Student: The target is a helix-turn-helix domain-containing protein: MPEDNDRAPLVQVKFLTVAEVALVMRVSKMTVYRLVHSGELTAVRVGKSFRVPEKAVHEYLRNAYFDAG

The starting binder is a nanobody: AVQLQASGGGFVQPGGSLRLSCAASGFTLSSYTNGWFRQAPGKEREFVSAIFWSSDFTYYADSVKGRFTISRDNSKNTVYLQMNSLRAEDTATYYCAAAKGPIPFRRDNIDYWGQGTQVTVSS

The two are predicted to dock like this:
């Protein structure tokens, strides 16, 4: 059975381009590439470009909200 | 003048509910990531919840997930925190915050702070 939650159709993986990620995060595309290469942001390679699962952006941003003190 | 006005705090029994509001003036909230922090006496101000300038992204601290819901009404330039199933450990001063700078959304990167509203949960 698909894993369901209240904010999505049944099972759907939405992907963002590097440009879309940069807009959402308000950083440069170079920063997004750096995060992808470092493994901090999960991505799949499609030819010469990257596609970033929306959930991976969400997980990265969630970690950024914790105050290390 | 730029202001964030937090309201809706009060005294409530465990298991009760409160809705906090944070109205902005002097800027458009939907151009910012909006969030809530809280501070209990003797503790550091801690993250509670955030809603990104894209409303598809909302986040919660683990301690409040499933009990608190953040939302934004752009027509009223106001962000809300619905707090259900309140517990004694939720007692704190709650601060709304807005930030436009690069990620992350942390207390040292906040552009505007509201004044606090007190939430007290006690039997």
């Amino acid at each position: 059975m698909p894993e369901d939650n209240d904010r999505a159709p049944l099972v759907q993986v939405k992907f963002l381009t590097v440009a879309e990620v940069a807009l959402v995060m308000r950083v440069s595309k170079m920063t997004v590439y750096r995060l992808v290469h470092s493994g901090e942001l999960t991505a799949v390679r499609v030819g010469k470009s990257f596609r970033v699962p929306e959930k991976a952006v969400h997980e990265y941003l969630r970690n950024a909200y914790f105050d290390a003190g | 003048a730029v202001q964030l006005q937090a309201s809706g705090g009060g005294f409530v029994q465990p298991g009760g509910s409160l809705r906090l509001s944070c109205a902005a003036s002097g800027f458009t909230l939907s151009s910012y990531t909006n969030g809530w922090f809280r501070q209990a006496p003797g503790k550091e101000r801690e993250f509670v919840s955030a809603i990104f300038w894209s409303s598809d992204f909302t986040y919660y601290a683990d301690s409040v997930k499933g009990r608190f819901t953040i939302s934004r009404d752009n027509s009223k330039n106001t962000v809300y925190l619905q707090m259900n199933s309140l517990r004694a450990e939720d007692t704190a001063t709650y601060y709304c915050a807005a930030a436009k700078g690069p990620i992350p959304f942390r207390r040292d990167n906040i552009d505007y702070w509201g004044q606090g509203t007190q939430v007290t949960v006690s039997s």

Which part of the target matters here?

Tutor: The site is mostly helical. It includes target Leu23 to Met25, the loop residues Arg26 and Val27, and a face formed by Glu54, Val57, His58, Leu61, Arg62, Ala64, Tyr65 and Phe66. All structures and effects come from comparing computed models, not from measurement. Numbering runs sequentially along each chain, with no antibody scheme. Each mutant is made from the template, meaning the best binder so far.

Student: What does T58L/Y59D/P104W do?

Tutor: The starting binder has no reliable placement on the target, so the contacts of its Thr58 and Tyr59 in CDR2 and Pro104 in CDR3 are unknown. The mutant is predicted to bind more weakly. Its placement is also uncertain, so contacts offer no explanation.

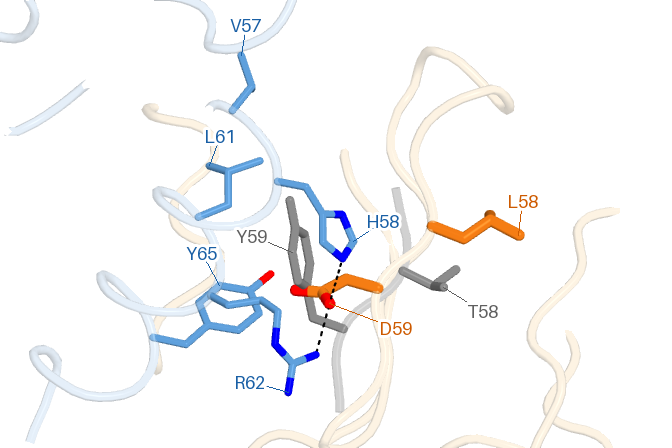
Binder edits Y59D/T58L are shown near target His58, Leu61 and Arg62, with old side chains gray, new ones orange and target residues blue. Dashes in these pictures mark polar contacts in a single prediction; a bond that most other predictions lack is treated as absent in the text.

Student: And I103L/P104S/F105L, all in CDR3?

Tutor: Binder Ile103, Pro104 and Phe105 have no known partners yet. Predicted binding is weaker. The loop gives up a rigid proline and an aromatic ring, but without a trustworthy pose neither can be blamed.

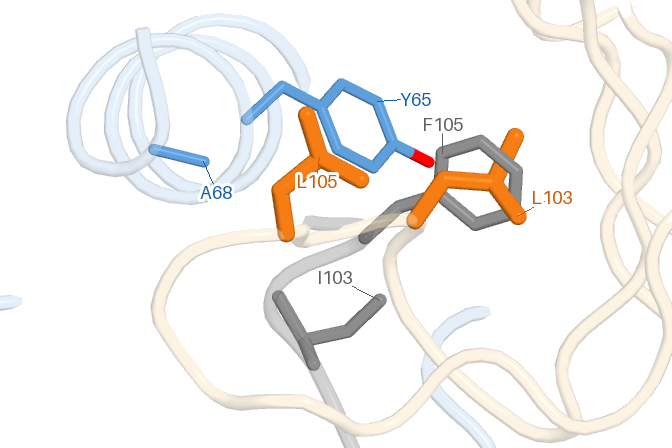
I103L/F105L appears near target Tyr65 and Ala68, with the old binder laid onto the new pose.

Student: What about W53S/F57R?

Tutor: This trades the binder's aromatic Trp53 and Phe57, whose contacts are unresolved, for a small polar residue and a charged one. It is expected to hurt. No dependable complex emerges to show why.

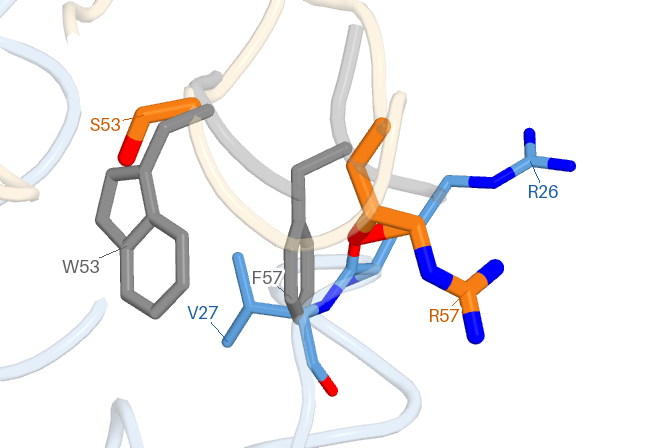
F57R/W53S is drawn beside target Arg26 and Val27, with the old binder superimposed on the new pose.

Student: How does F52L/W53E/T58Y fare?

Tutor: Binder Phe52, Trp53 and Thr58 lie in CDR2, again without assignable contacts. The edits are predicted to impair binding, and how the chains meet stays unclear.

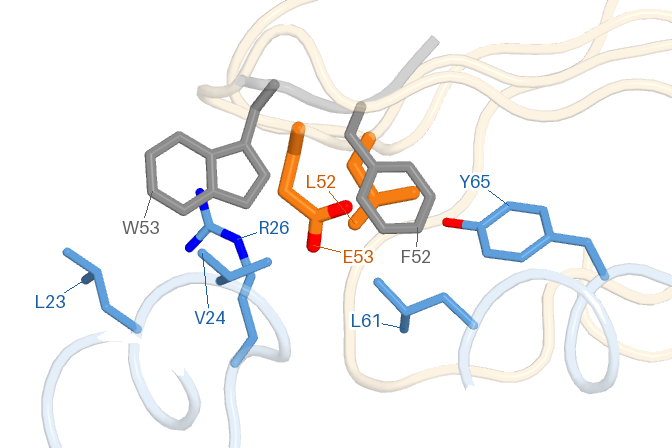
W53E/F52L is shown with target Val24, Arg26, Leu61 and Tyr65.

Student: And A50L/P104V/R106W?

Tutor: These put hydrophobic side chains at binder Ala50 in CDR2 and Pro104 and Arg106 in CDR3, whose partners are unknown. The mutant is predicted to bind more weakly, with no settled pose to interpret. The starting design remains the template.

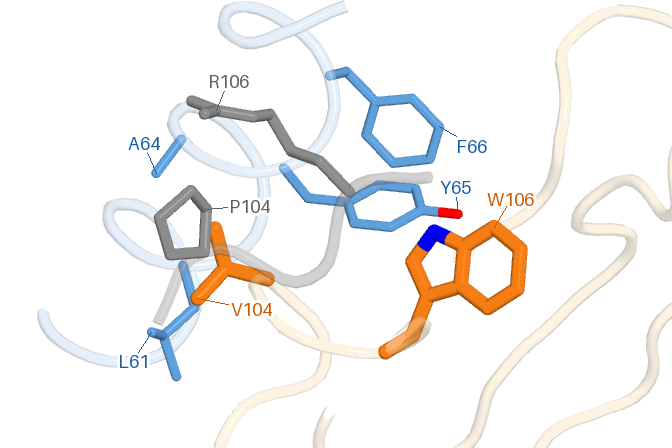
P104V/R106W appears with target Leu61, Ala64, Tyr65 and Phe66.

Student: What happens with F52W/D56R/P102N?

Tutor: Binder Phe52 and Asp56 in CDR2 and Pro102 in CDR3 have no established contacts. Predicted binding is far stronger, and this becomes the template.

The binder now has a defined pose. Its Trp52 hydrogen-bonds to the backbone of target Val24 and rests against Met25, Leu61, Tyr65 and Phe66. Its Arg56 forms a salt bridge with target Glu54, despite the target's positive Lys14 nearby, and its Asn102 lies against target Tyr65. Tryptophan plausibly suits this spot because it offers both a broad ring and a hydrogen-bond donor, which phenylalanine lacks. The edits come together, though, so none gets sole credit.

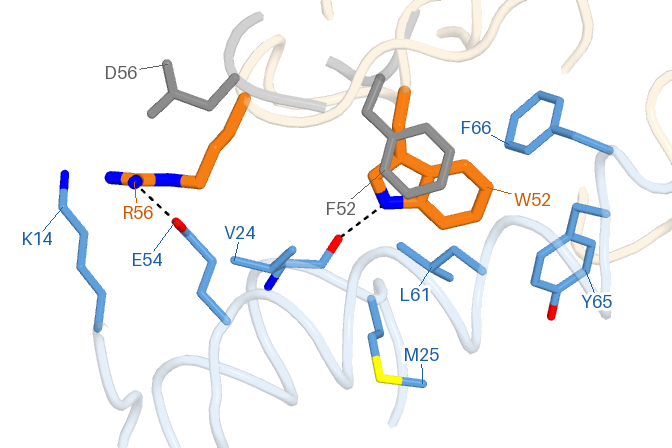
F52W/D56R is shown among target Lys14, Val24, Glu54, Leu61, Tyr65 and Phe66.

Student: What about S54N/S55G?

Tutor: In CDR2, binder Ser54 only grazes target Val24, and binder Ser55 makes no lasting contact. The pair is predicted to improve binding and is carried forward. Binder Asn54 and Gly55 add no contacts to explain this, though glycine may let the loop turn more easily.

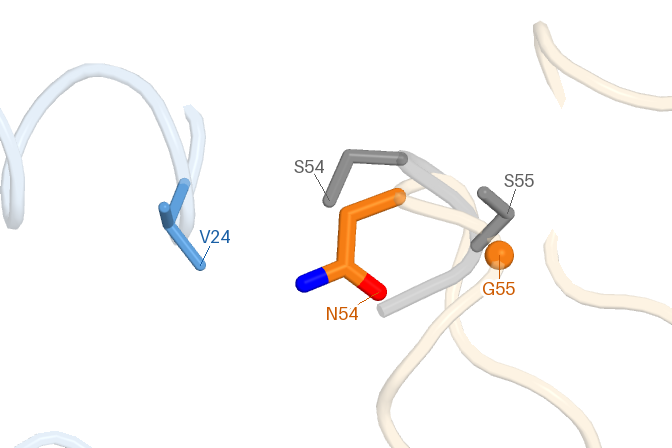
S54N/S55G is drawn near target Val24.

Student: And T33D/A99T/I103S?

Tutor: Binder Thr33 in CDR1 leans on target Phe66. In CDR3, Ala99 has no steady partner and Ile103 brushes target Tyr65. Predicted binding is about the same, so the template stays.

Binder Asp33 forms a salt bridge with target Arg26, which also meets binder Trp52, and the binder's framework Phe47 reaches target Phe66. However, the threonine's packing goes, as does a backbone hydrogen bond from binder Ser30 to target Arg26. Gains and losses may cancel.

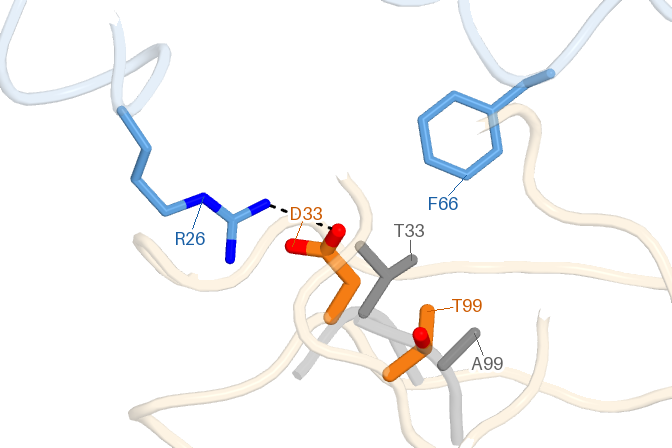
T33D/A99T appears with target Arg26 and Phe66.

Student: What does L29I/A99T/R107A do?

Tutor: Binder Leu29 in CDR1 and Ala99 and Arg107 in CDR3 make no consistent contact with the target. The mutant is predicted to bind more tightly and becomes the template.

The new residues make no such contact either. Binder Phe47 gains target Phe66, while binder Ser30 loses its bond to target Arg26 and binder Trp52 leaves target Met25. These shifts do not clearly explain the gain, which might come indirectly from loop shape.

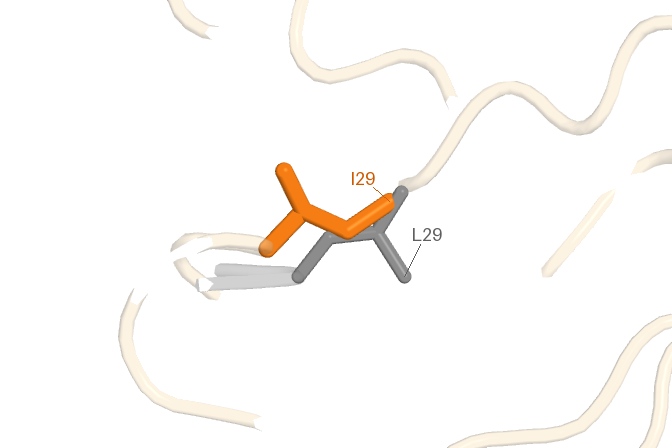
L29I is shown with no target residue close enough to draw.

Student: How about S30I/Y59R/I103P?

Tutor: Binder Ser30 and Ile103 lightly touch target Arg26 and Tyr65, respectively. Binder Tyr59 hydrogen-bonds to the backbone of target His58 and lies against His58, Arg62 and Phe66. The edits are predicted to weaken binding greatly, and the pose becomes unreliable. An arginine beside target Arg62 could be repelled, although the new proline might also distort CDR3.

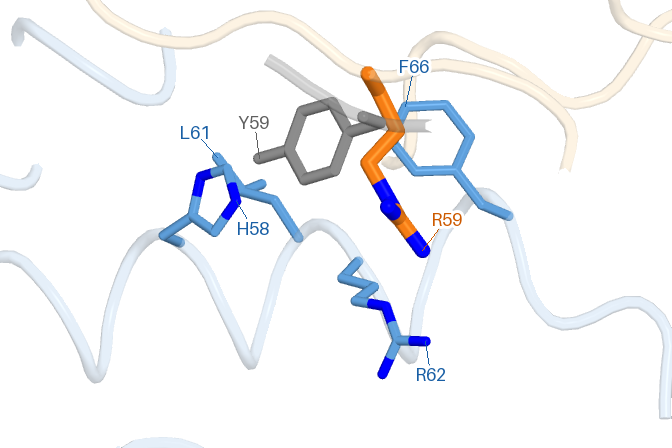
Y59R is drawn with target His58, Leu61, Arg62 and Phe66.

Student: And W52F/F57R/F105Q?

Tutor: Binder Trp52 bonds to target Val24 and contacts Leu61, Tyr65 and Phe66. Binder Phe57 nestles among target Val24, Glu54, Val57, His58 and Leu61. Binder Phe105 touches target Phe66 and shares a backbone-to-backbone hydrogen bond with Tyr65. Predicted binding is far weaker, with no credible placement left. Changing three aromatics at once probably removes too much nonpolar packing.

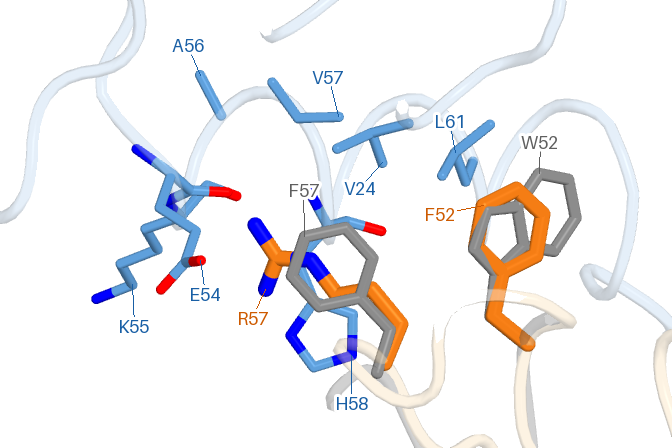
F57R/W52F is laid onto the template's pose near target Val24, Glu54, Val57, His58 and Leu61.

Student: What about S31I/Y59N?

Tutor: Binder Ser31 in CDR1 has a backbone hydrogen bond with target Arg26, and binder Tyr59 spans target His58, Arg62 and Phe66. This pair is expected to hurt badly, and the binder no longer settles convincingly. Asparagine is probably too short to replace the tyrosine ring, but the branched isoleucine may contribute.

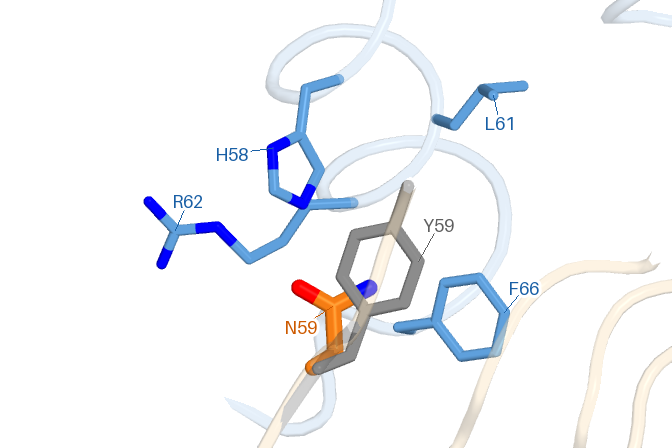
Y59N is overlaid on the template's pose beside target His58, Leu61, Arg62 and Phe66.

Student: What happens with S31T/W52F/R56S?

Tutor: Binder Ser31 and Trp52 hydrogen-bond with target Arg26 and Val24, respectively, and binder Arg56 pairs with target Glu54. The mutant is predicted to bind much more weakly.

Binder Thr31 keeps its backbone bond. Binder Phe52 touches target Val24, Leu61 and Phe66, but lacks the hydrogen bond and the Tyr65 contact. The salt bridge goes too, and binder Phe47 leaves target Phe66. Losing the tryptophan is a likely cause, though that edit is not isolated.

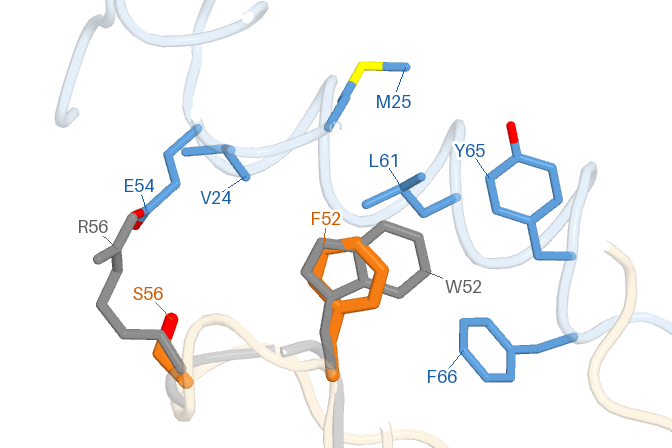
W52F/R56S is shown with target Val24, Glu54, Leu61, Tyr65 and Phe66.

Student: And T33L/N54F/F57K?

Tutor: Binder Thr33 contacts target Phe66, binder Asn54 skims target Val24, and binder Phe57 covers the patch around target Val57 and Leu61. These edits are predicted to impair binding severely, leaving the pose in doubt. Lysine, like arginine earlier, seems ill suited to that largely nonpolar patch, though the two bulkier residues could also interfere.

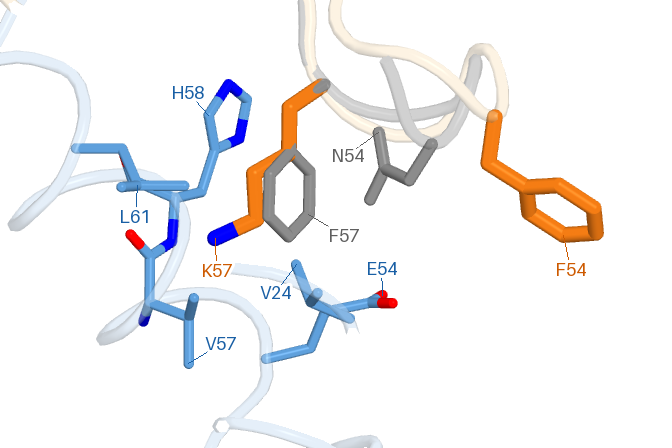
F57K/N54F is laid onto the template's pose near target Val24, Val57, His58 and Leu61.

Student: What does I103R/F105L do?

Tutor: Binder Ile103 has only glancing contact with target Tyr65, while binder Phe105 bonds to that residue's backbone and rests on target Phe66. Predicted binding is much weaker.

Both new residues merely brush target Tyr65, so the backbone bond and the Phe66 contact are gone. Leucine has the same backbone groups as phenylalanine, which suggests the ring holds the loop in position to bond. An effect of the arginine cannot be excluded.

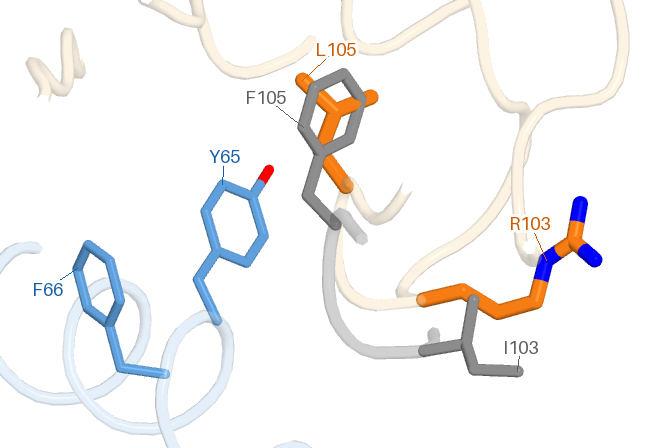
F105L/I103R appears beside target Tyr65 and Phe66.

Student: How does T33L/R56K/Y59H fare?

Tutor: Binder Thr33 meets target Phe66, binder Arg56 pairs with target Glu54, and binder Tyr59 engages target His58, Arg62 and Phe66. The combination is predicted to weaken binding sharply.

Binder Lys56 keeps the salt bridge, but binder His59 loses target His58. The binder's Leu33, Trp53 and Gly101 now engage target Tyr65, and its Trp52 reaches target Arg62. Meanwhile binder Trp52 and Asn102 lose their bonds to the backbone of target Val24 and Arg26. The interface seems to shift, with the new contacts failing to make up for the old.

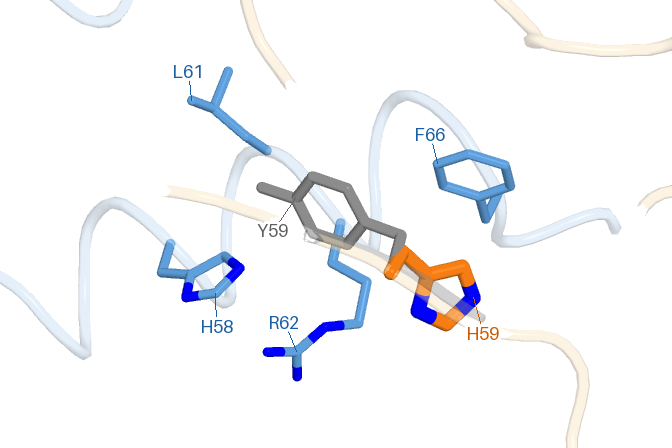
Y59H is drawn with target His58, Leu61, Arg62 and Phe66.

Student: What about S31Q/W53E/Y59L?

Tutor: Binder Ser31 bonds with target Arg26, and binder Tyr59 with target His58. Binder Trp53 lies against target Arg26 and hydrogen-bonds to the backbone of Val24. The mutant is predicted to bind far more weakly and cannot be placed reliably. Glutamate might seem a good partner for arginine, but neither it nor leucine supplies a ring or a side-chain donor, which may explain the loss.

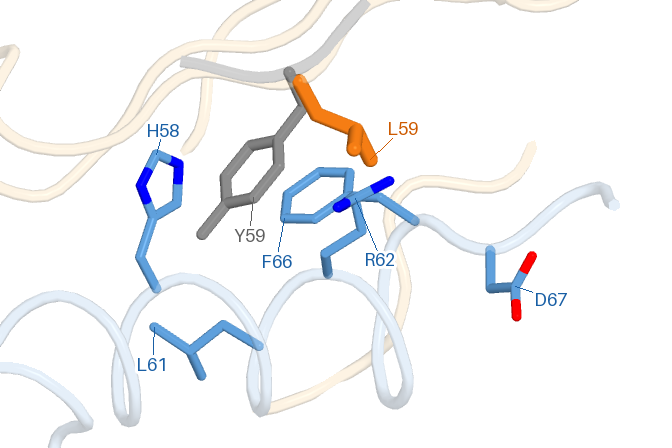
Y59L is overlaid on the template's pose near target His58, Leu61, Arg62 and Phe66.

Student: And R56H/T58Y?

Tutor: Binder Arg56 makes the salt bridge to target Glu54, and binder Thr58 has a backbone hydrogen bond to target His58. Predicted binding is essentially unchanged, and the template stays.

Binder Tyr58 keeps that bond, which needs no particular side chain, while binder His56 has no steady partner. The salt bridge therefore looks dispensable, unless the tyrosine compensates for it.

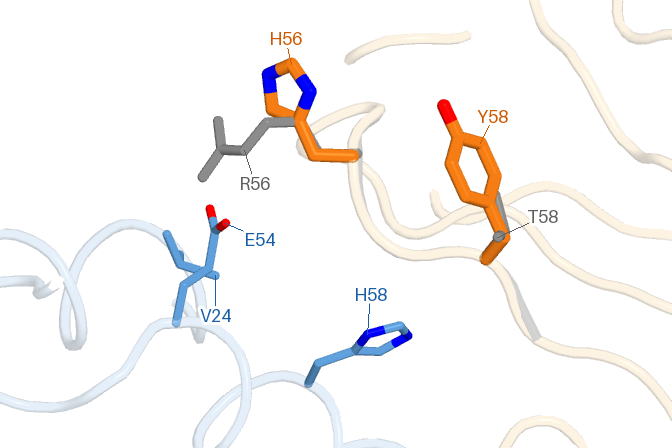
T58Y/R56H is shown with target Val24, Glu54 and His58.

Student: Which design is best overall?

Tutor: The one combining F52W/D56R/P102N, S54N/S55G and L29I/A99T/R107A. It has a confidently modelled interface and is predicted to bind far more tightly than the start: AVQLQASGGGFVQPGGSLRLSCAASGFTISSYTNGWFRQAPGKEREFVSAIWWNGRFTYYADSVKGRFTISRDNSKNTVYLQMNSLRAEDTATYYCAATKGNIPFRADNIDYWGQGTQVTVSS

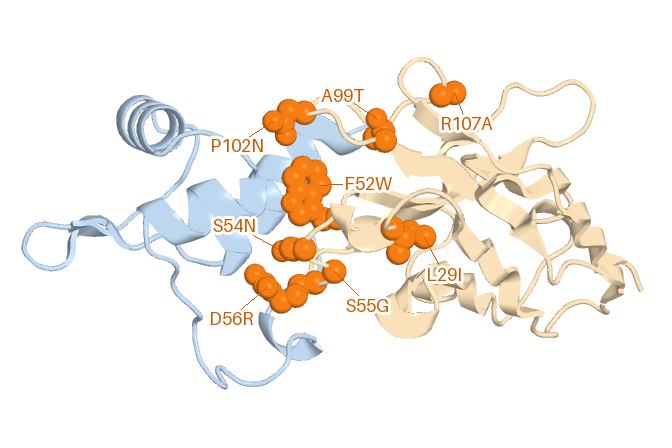
The whole final complex shows the target in pale blue and the binder in pale orange, with side chains that differ from the start as orange spheres.

Student: So what does this target want from a binder?

Tutor: The predictions favor aromatic side chains over target Val24, Leu61, Tyr65 and Phe66, secured by hydrogen bonds to the target's backbone. In the binder, that means rings with donors at Trp52, Trp53 and Tyr59, and nonpolar rings at Phe57 and Phe105. Around them, binder Thr33, Phe47 and Ala50 meet target Phe66, binder Pro104 rests on target Tyr65, and binder Ser31 and Asn102 bond with target Arg26.

Binder positions 56 and 58 appear more tolerant, and edits with little or no target contact can be expected to help in some cases. The predictions argue against trading the central aromatics for charged, smaller or aliphatic residues, and against counting on a salt bridge alone. Since every mutant carries several edits, these preferences for single positions remain inferences.